Student: The target is the C-terminal domain-containing protein FliG, a bacterial flagellar motor switch protein: MMFTFDDIARLTDREIQLILREVDTKDLATALKGAQPEMQDRIFSNVSERVSTMIKEEMEFSGPVRLSDVEEVQLRIVQTVRQLEEAGQITVVRGETQDVFV
The starting binder is a nanobody: QVQLVETGGGLVQTGGSLRLSCKASGRFFNSLVMGWFRQAPGKERDFVAKIDWTGSDTTYADSVKGRFTISRDNASNMVYLLMNNLKPEDTAVYYCAAISWIDEDSIEAEKYDYWGQGTQVTVSS

The two are predicted to dock like this:
Amino acid sequence: MMFTFDDIARLTDREIQLILREVDTKDLATALKGAQPEMQDRIFSNVSERVSTMIKEEMEFSGPVRLSDVEEVQLRIVQTVRQLEEAGQITVVRGETQDVFV
Amino acid sequence: QVQLVETGGGLVQTGGSLRLSCKASGRFFNSLVMGWFRQAPGKERDFVAKIDWTGSDTTYADSVKGRFTISRDNASNMVYLLMNNLKPEDTAVYYCAAISWIDEDSIEAEKYDYWGQGTQVTVSS
């Protein structure tokens, strides 16, 4: 089971902030264009309101991007997550999910 | 993995002007908040000015507002500090510094990850 870009939403706030320090702001904006709203909200809750506004404006005004370009950027960010995991700075639990009870 | 080199320091008379330059090399310059700090003899490094990665948001220490202007040129990886109406109390070593966009609100020197070597500014009376 592979770790995907949207799986970053399940990490702790501290782990998300460690990832964000290694990510270019333009790449983040591109990656978020293809992310689920819950993933977007998780990222924006980890930055200031000013910064979230600036990133949202970059997403809106950067123009159309190809889905393949979005996916390529998302994979680069996931590679950063794996590097941080290998360095022991974050913990990725594969197969763990948040249970949803209906 | 970011290197910063300041130039443009020197001796200037009270009321004079000086422009400091900071050349950045390395990755992610366009995602860095850039700042200027200064250190007078026997004192700690004090915040002077910062500019966000877009160049649109600037912050100044109260002591320099209206006299100093920070700017950046992202095409050339340059940061500038234009210092007008200089006073003897502006005498210090001036440092270019950088911090990640995620920490963009910080004016505390200990939060900045990357530092230049410093350039001396001396304002004579």
How does it sit?

Tutor: All structures and binding changes here are computed predictions, not measurements. Numbering runs sequentially along each chain, not by an antibody scheme.

The site is mostly helical. In the binder's CDR3, W101 nestles among target L20, T25, L28, V47 and V51 and hydrogen-bonds to the V23 backbone, while I102 lies against target L20, R21 and V47. Target R21 forms salt bridges with binder D103 and D113, and target R50 with binder D52, D57 and E104. In CDR1, F28 rests on target D24 and S31 hydrogen-bonds to target T25. In CDR2, W53 meets target M54. This design is our initial reference, the best so far.

Student: What happens to binding if we go with S31->H/D113->S?

Tutor: It is predicted to get much weaker. Histidine is bulkier than the serine bonded to target T25, and serine at 113 cannot keep the salt bridge to target R21. The variant has no reliable placement, so its contacts are unknown and either substitution could be responsible.

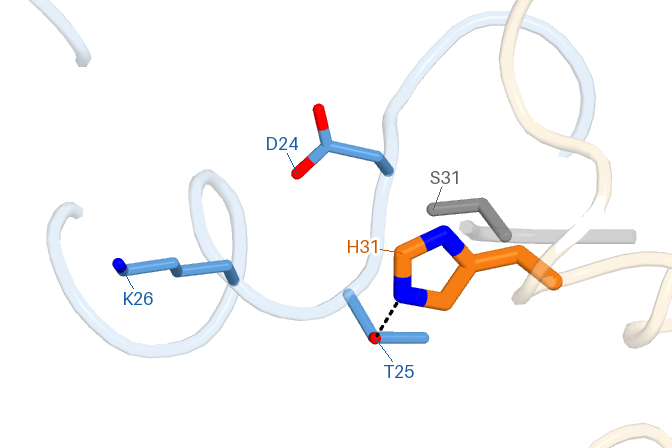
S31->H is shown near target D24, T25 and K26, with the old side chain gray, the new one orange and target residues blue. The close-ups each come from a single predicted structure, whose polar contacts are dashed; the text goes by what most predictions agree on, which may be fewer bonds.

Student: If S31->R/D52->M/I102->V were built, would it beat the reference?

Tutor: Probably not; it is expected to fall far short. Arginine replaces the small hydroxyl side chain beside target T25, methionine removes a charge facing target R50, and valine offers less surface to target L20 and V47. With the new pose uncertain, these are only possible causes.

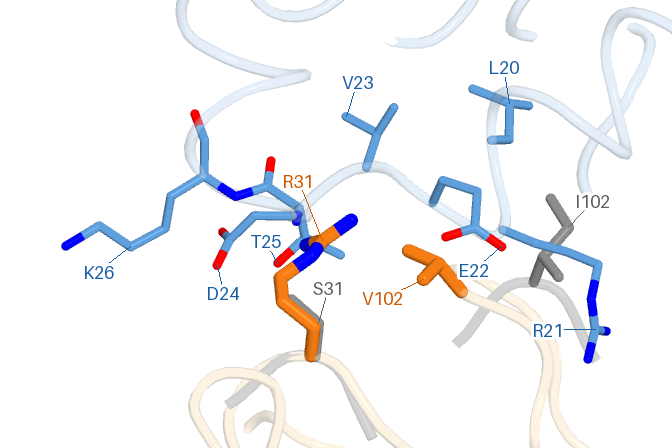
I102->V and S31->R are overlaid on the earlier design's pose, beside target L20 through K26.

Student: What would you expect I102->Y/D105->T to do to binding strength?

Tutor: Probably weaken it. Tyrosine's large polar ring may fit poorly where isoleucine meets target L20, R21 and V47. Binder D105 has no persistent target contact, though it might influence the shape of CDR3. Neither new side chain can be placed with confidence.

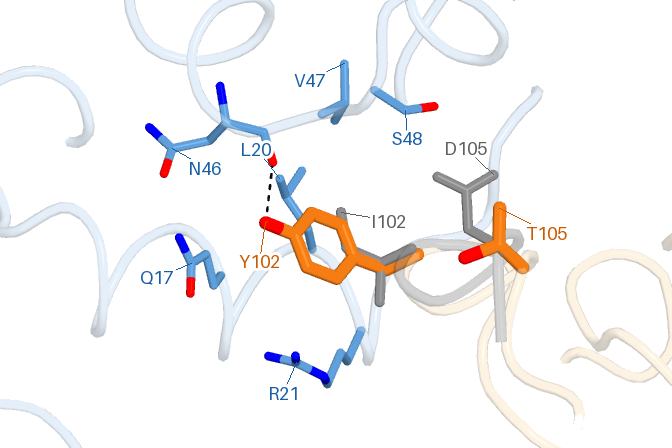
I102->Y and D105->T appear with target Q17, L20, R21 and N46 through S48.

Student: Would one expect E104->K/D105->S to bind less well than the reference?

Tutor: Yes, far weaker binding is predicted. Binder E104 hydrogen-bonds to target S48, touches V51 and pairs with R50. Lysine would bring a positive charge toward that arginine while serine removes a neighbouring acid. Repulsion is plausible, but there is no dependable structure to show it.

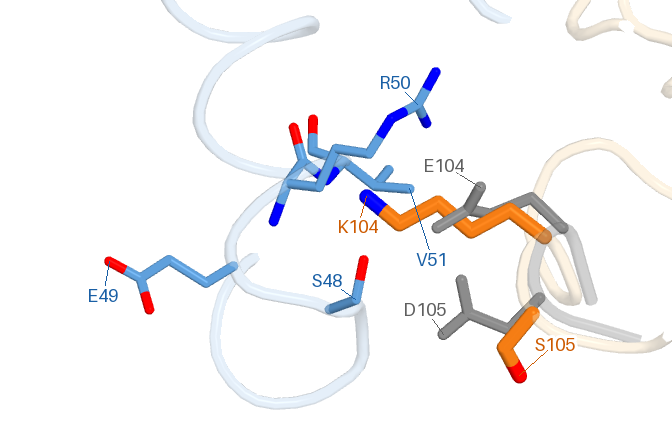
E104->K and D105->S are superimposed on the earlier pose, near target S48 through V51.

Student: Does I102->L/E104->D hurt binding?

Tutor: Yes, it is predicted to hurt badly. Both substitutions are conservative, yet the binder no longer settles convincingly. Leucine branches differently from the isoleucine against target L20 and V47, and aspartate has less reach toward target R50. Exact shape or length may matter at one or both positions.

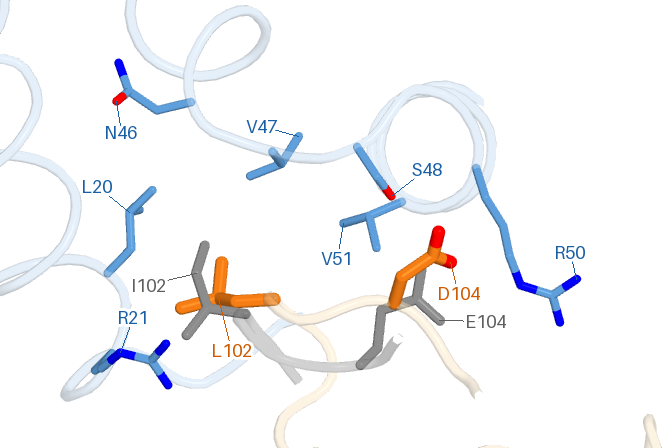
I102->L and E104->D are drawn with target residues including L20, V47 and R50.

Student: How does S31->D/W53->D/E104->R alter recognition of the target?

Tutor: Modelled recognition worsens sharply. An acid replaces the serine at target T25, another replaces the aromatic ring against target M54, and the charge facing target R50 reverses. Each could be costly, but the resulting contacts are unresolved.

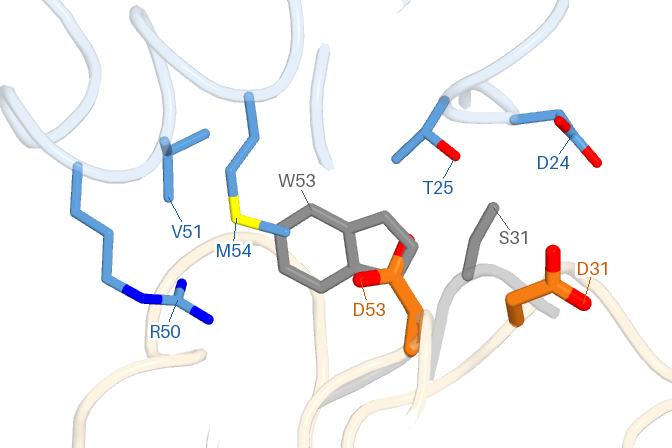
S31->D and W53->D are laid onto the earlier pose, with target D24, T25, R50, V51 and M54.

Student: What happens with F28->M/D103->G/D113->G?

Tutor: Predicted binding gets much weaker. The ring against target D24 goes, as do both acids paired with target R21, and two glycines may loosen CDR3. No clear binding mode emerges to separate those effects.

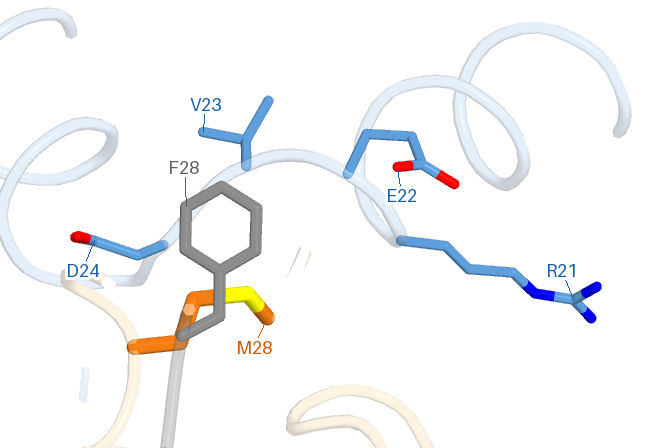
F28->M is shown beside target R21 through D24.

Student: Would an S56->Y/S100->G variant beat the reference?

Tutor: Probably not; its computed binding is far poorer. Binder S56 has no regular partner, whereas S100 leans on target R21. Glycine may sacrifice that contact and the positioning of neighbouring W101, or tyrosine may be awkward in CDR2. The pose is too doubtful to decide.

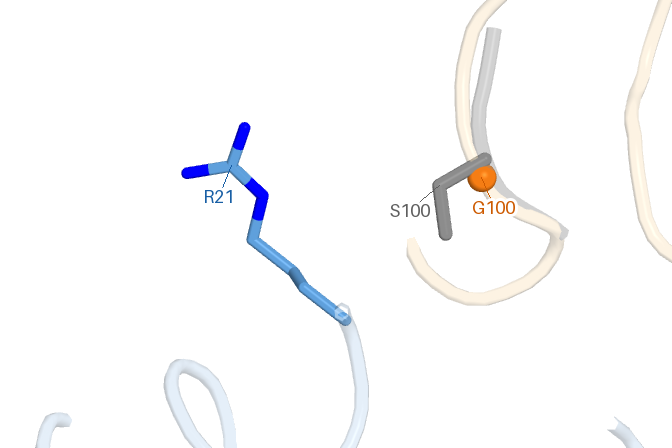
S100->G appears next to target R21.

Student: What do you expect from S31->E/W53->L/E104->V?

Tutor: A large loss of binding is expected. Glutamate may not reproduce serine's bonds to target T25, leucine offers target M54 less surface, and valine cannot form a salt bridge with target R50. That is chemical inference, since the variant's position is unsettled.

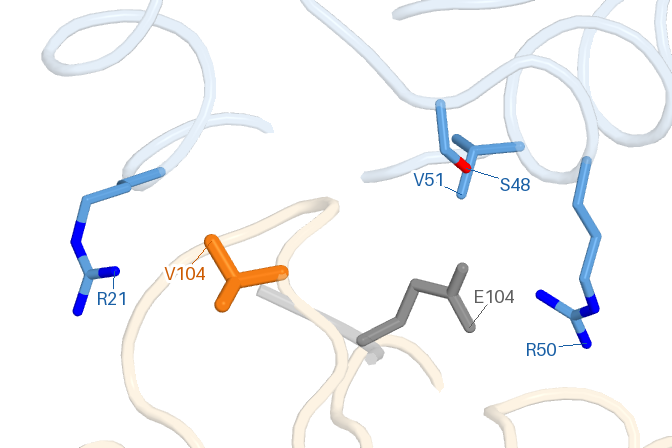
E104->V is overlaid on the earlier pose, with target R21, S48, R50 and V51.

Student: Is S31->T/T54->S/W101->P predicted to bind less well than the reference?

Tutor: Yes, much weaker binding is predicted. Proline can neither fill tryptophan's hydrophobic niche nor donate its hydrogen bond to target V23. That makes it the likeliest cause, as binder T54 only grazes target M54 and threonine at 31 retains a hydroxyl. Still, this step isolates nothing and yields no trustworthy pose.

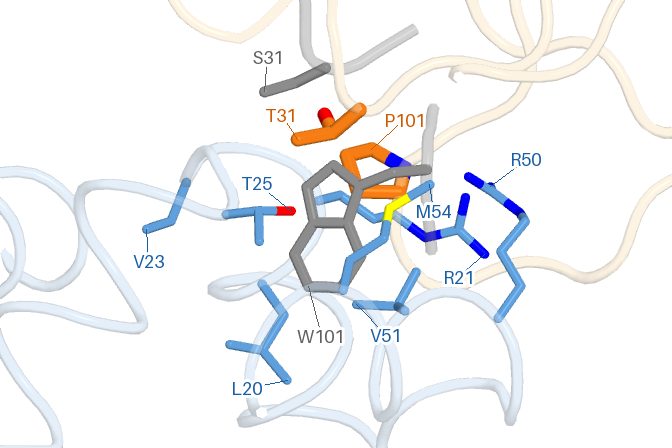
W101->P and S31->T are shown with target residues including L20, V23, T25 and V51.

Student: Does S31->T/E104->L/I107->P hurt?

Tutor: Yes, severely, according to the prediction. Leucine removes the charge paired with target R50, and threonine adds a methyl near target T25. Binder I107 makes no lasting contact, but proline could distort its loop. Where the new side chains sit remains unclear.

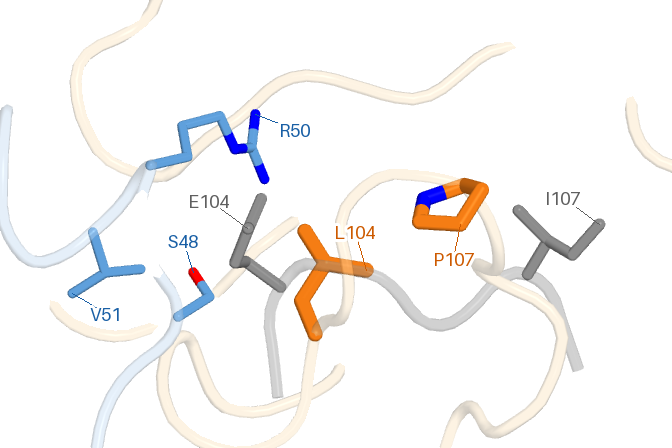
E104->L and I107->P appear with target S48, R50 and V51.

Student: How does F28->Y/D57->T/W101->N alter recognition?

Tutor: It is predicted to worsen greatly. Small, polar asparagine seems a poor replacement for tryptophan among target L20, L28, V47 and V51. However, a salt bridge to target R50 also goes, and the ring at target D24 gains a hydroxyl. Without a credible pose, the blame cannot be divided.

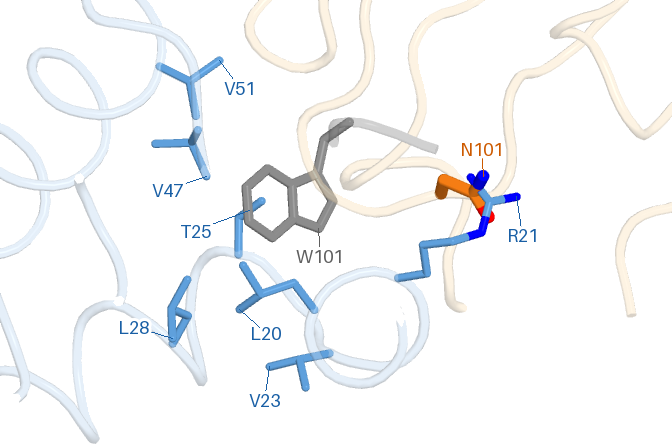
W101->N is superimposed on the earlier pose, among target residues including L20, L28, V47 and V51.

Student: What happens if we go with F28->K/D113->Y?

Tutor: Nothing really; predicted binding is roughly unchanged. Binder position 28 trades contact with target D24 for a salt bridge to target E22. Position 113 loses its salt bridge, with tyrosine only brushing target R21. Gain and loss may cancel, or both may be minor. The starting design remains the reference.

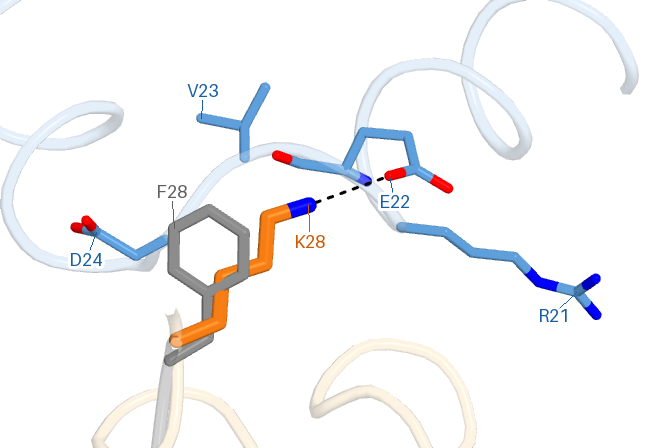
F28->K is drawn beside target R21, E22, V23 and D24.

Student: If D52->N/D57->W were built, would it beat the reference?

Tutor: Most likely, yes; it is predicted to bind better. Two salt bridges to target R50 disappear, but binder W57 lies against that arginine, while N52 lightly touches target M54. An aromatic face suits arginine's flat charged group, and three acids there may have been more than needed. Neither substitution earns credit alone, and both carry forward into the new reference.

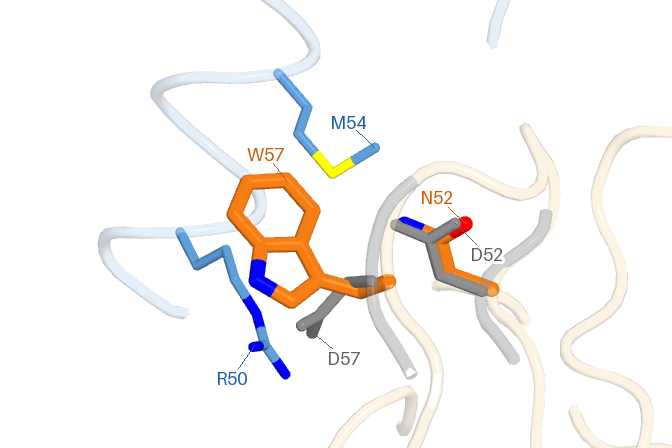
D57->W and D52->N are shown with target R50 and M54.

Student: What would you expect S31->L/I102->A/E104->L to do?

Tutor: It is expected to weaken binding greatly. In this reference, binder I102 contacts target Q17, L20, R21 and V47, which alanine could hardly span. The leucine side chains cannot hydrogen-bond to target T25 or pair with the charge on target R50. The variant cannot be placed reliably, and the reference stays.

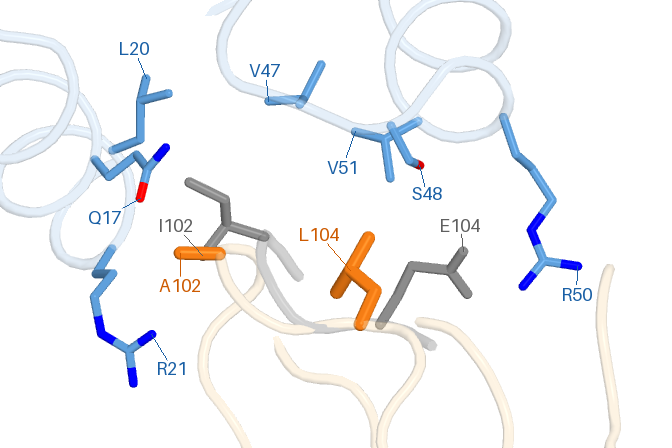
I102->A and E104->L are laid onto the earlier pose, near target residues including L20, V47 and R50.

Student: Would one expect N30->S/S56->W/S100->W to bind less well?

Tutor: No; better binding is predicted, and all three substitutions are kept. Where binder S56 only skimmed target M54, W56 rests against target E57 and F61. Binder W100 retains serine's contact with target R21, extends to V23 and D24, and hydrogen-bonds to the L20 and R21 backbone. Binder position 30 scarcely meets target T25 either way.

Elsewhere, binder N52 settles against target M54, and W53 gains contact with target I55 and a hydrogen bond to target E58. Binder F28 leaves target E22 and D24, and S31 loses a hydrogen bond to target T25 while keeping the backbone one. Broader aromatic coverage plausibly outweighs those losses, though no substitution is isolated.

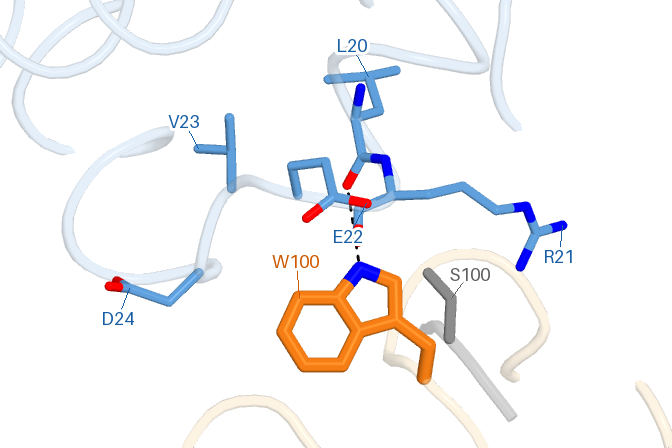
S100->W appears beside target L20 through D24.

Student: Which design is best overall?

Tutor: The one carrying N30->S/D52->N/S56->W/D57->W/S100->W: QVQLVETGGGLVQTGGSLRLSCKASGRFFSSLVMGWFRQAPGKERDFVAKINWTGWWTTYADSVKGRFTISRDNASNMVYLLMNNLKPEDTAVYYCAAIWWIDEDSIEAEKYDYWGQGTQVTVSS
It is predicted to bind far better than the start, with moderate confidence in its interface.

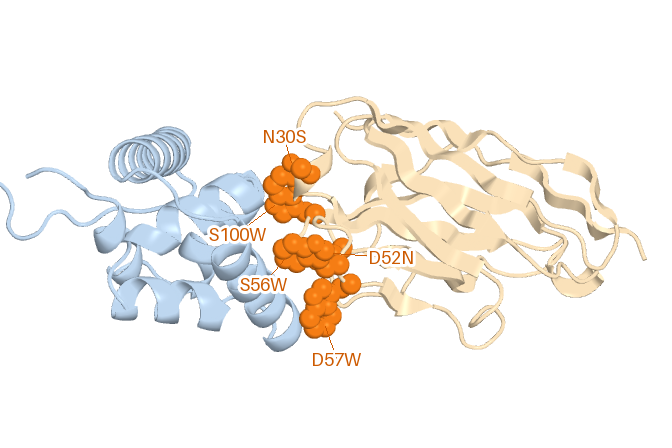
The whole final complex has the target pale blue, the binder pale orange, and side chains that differ from the start as orange spheres.

Student: So what does this target want from a binder?

Tutor: The predictions favor broad aromatic contact around a preserved CDR3 core. That means binder W101 in the hydrophobic patch around target L20, L28, V47 and V51, isoleucine at 102, and tryptophan at 100 along target R21, V23 and D24. In CDR2, they favor W53, W56 and W57 along the target helix from T53 to F61, with neutral N52 alongside. Binder W57 ends up against target T53, M54 and E57, so its earlier arginine contact seems dispensable.

They also favor keeping binder S31 at the target T25 backbone, D103 paired with target R21, and E104 paired with target R50. Not every salt bridge appears essential, but added positive charge near target R50 looks risky, especially as binder K50 already lies close. Avoid shrinking W101 or casually replacing S31, I102 or E104. Every variant touching those binder positions is predicted to bind worse, even with conservative substitutions, although each carries other changes too.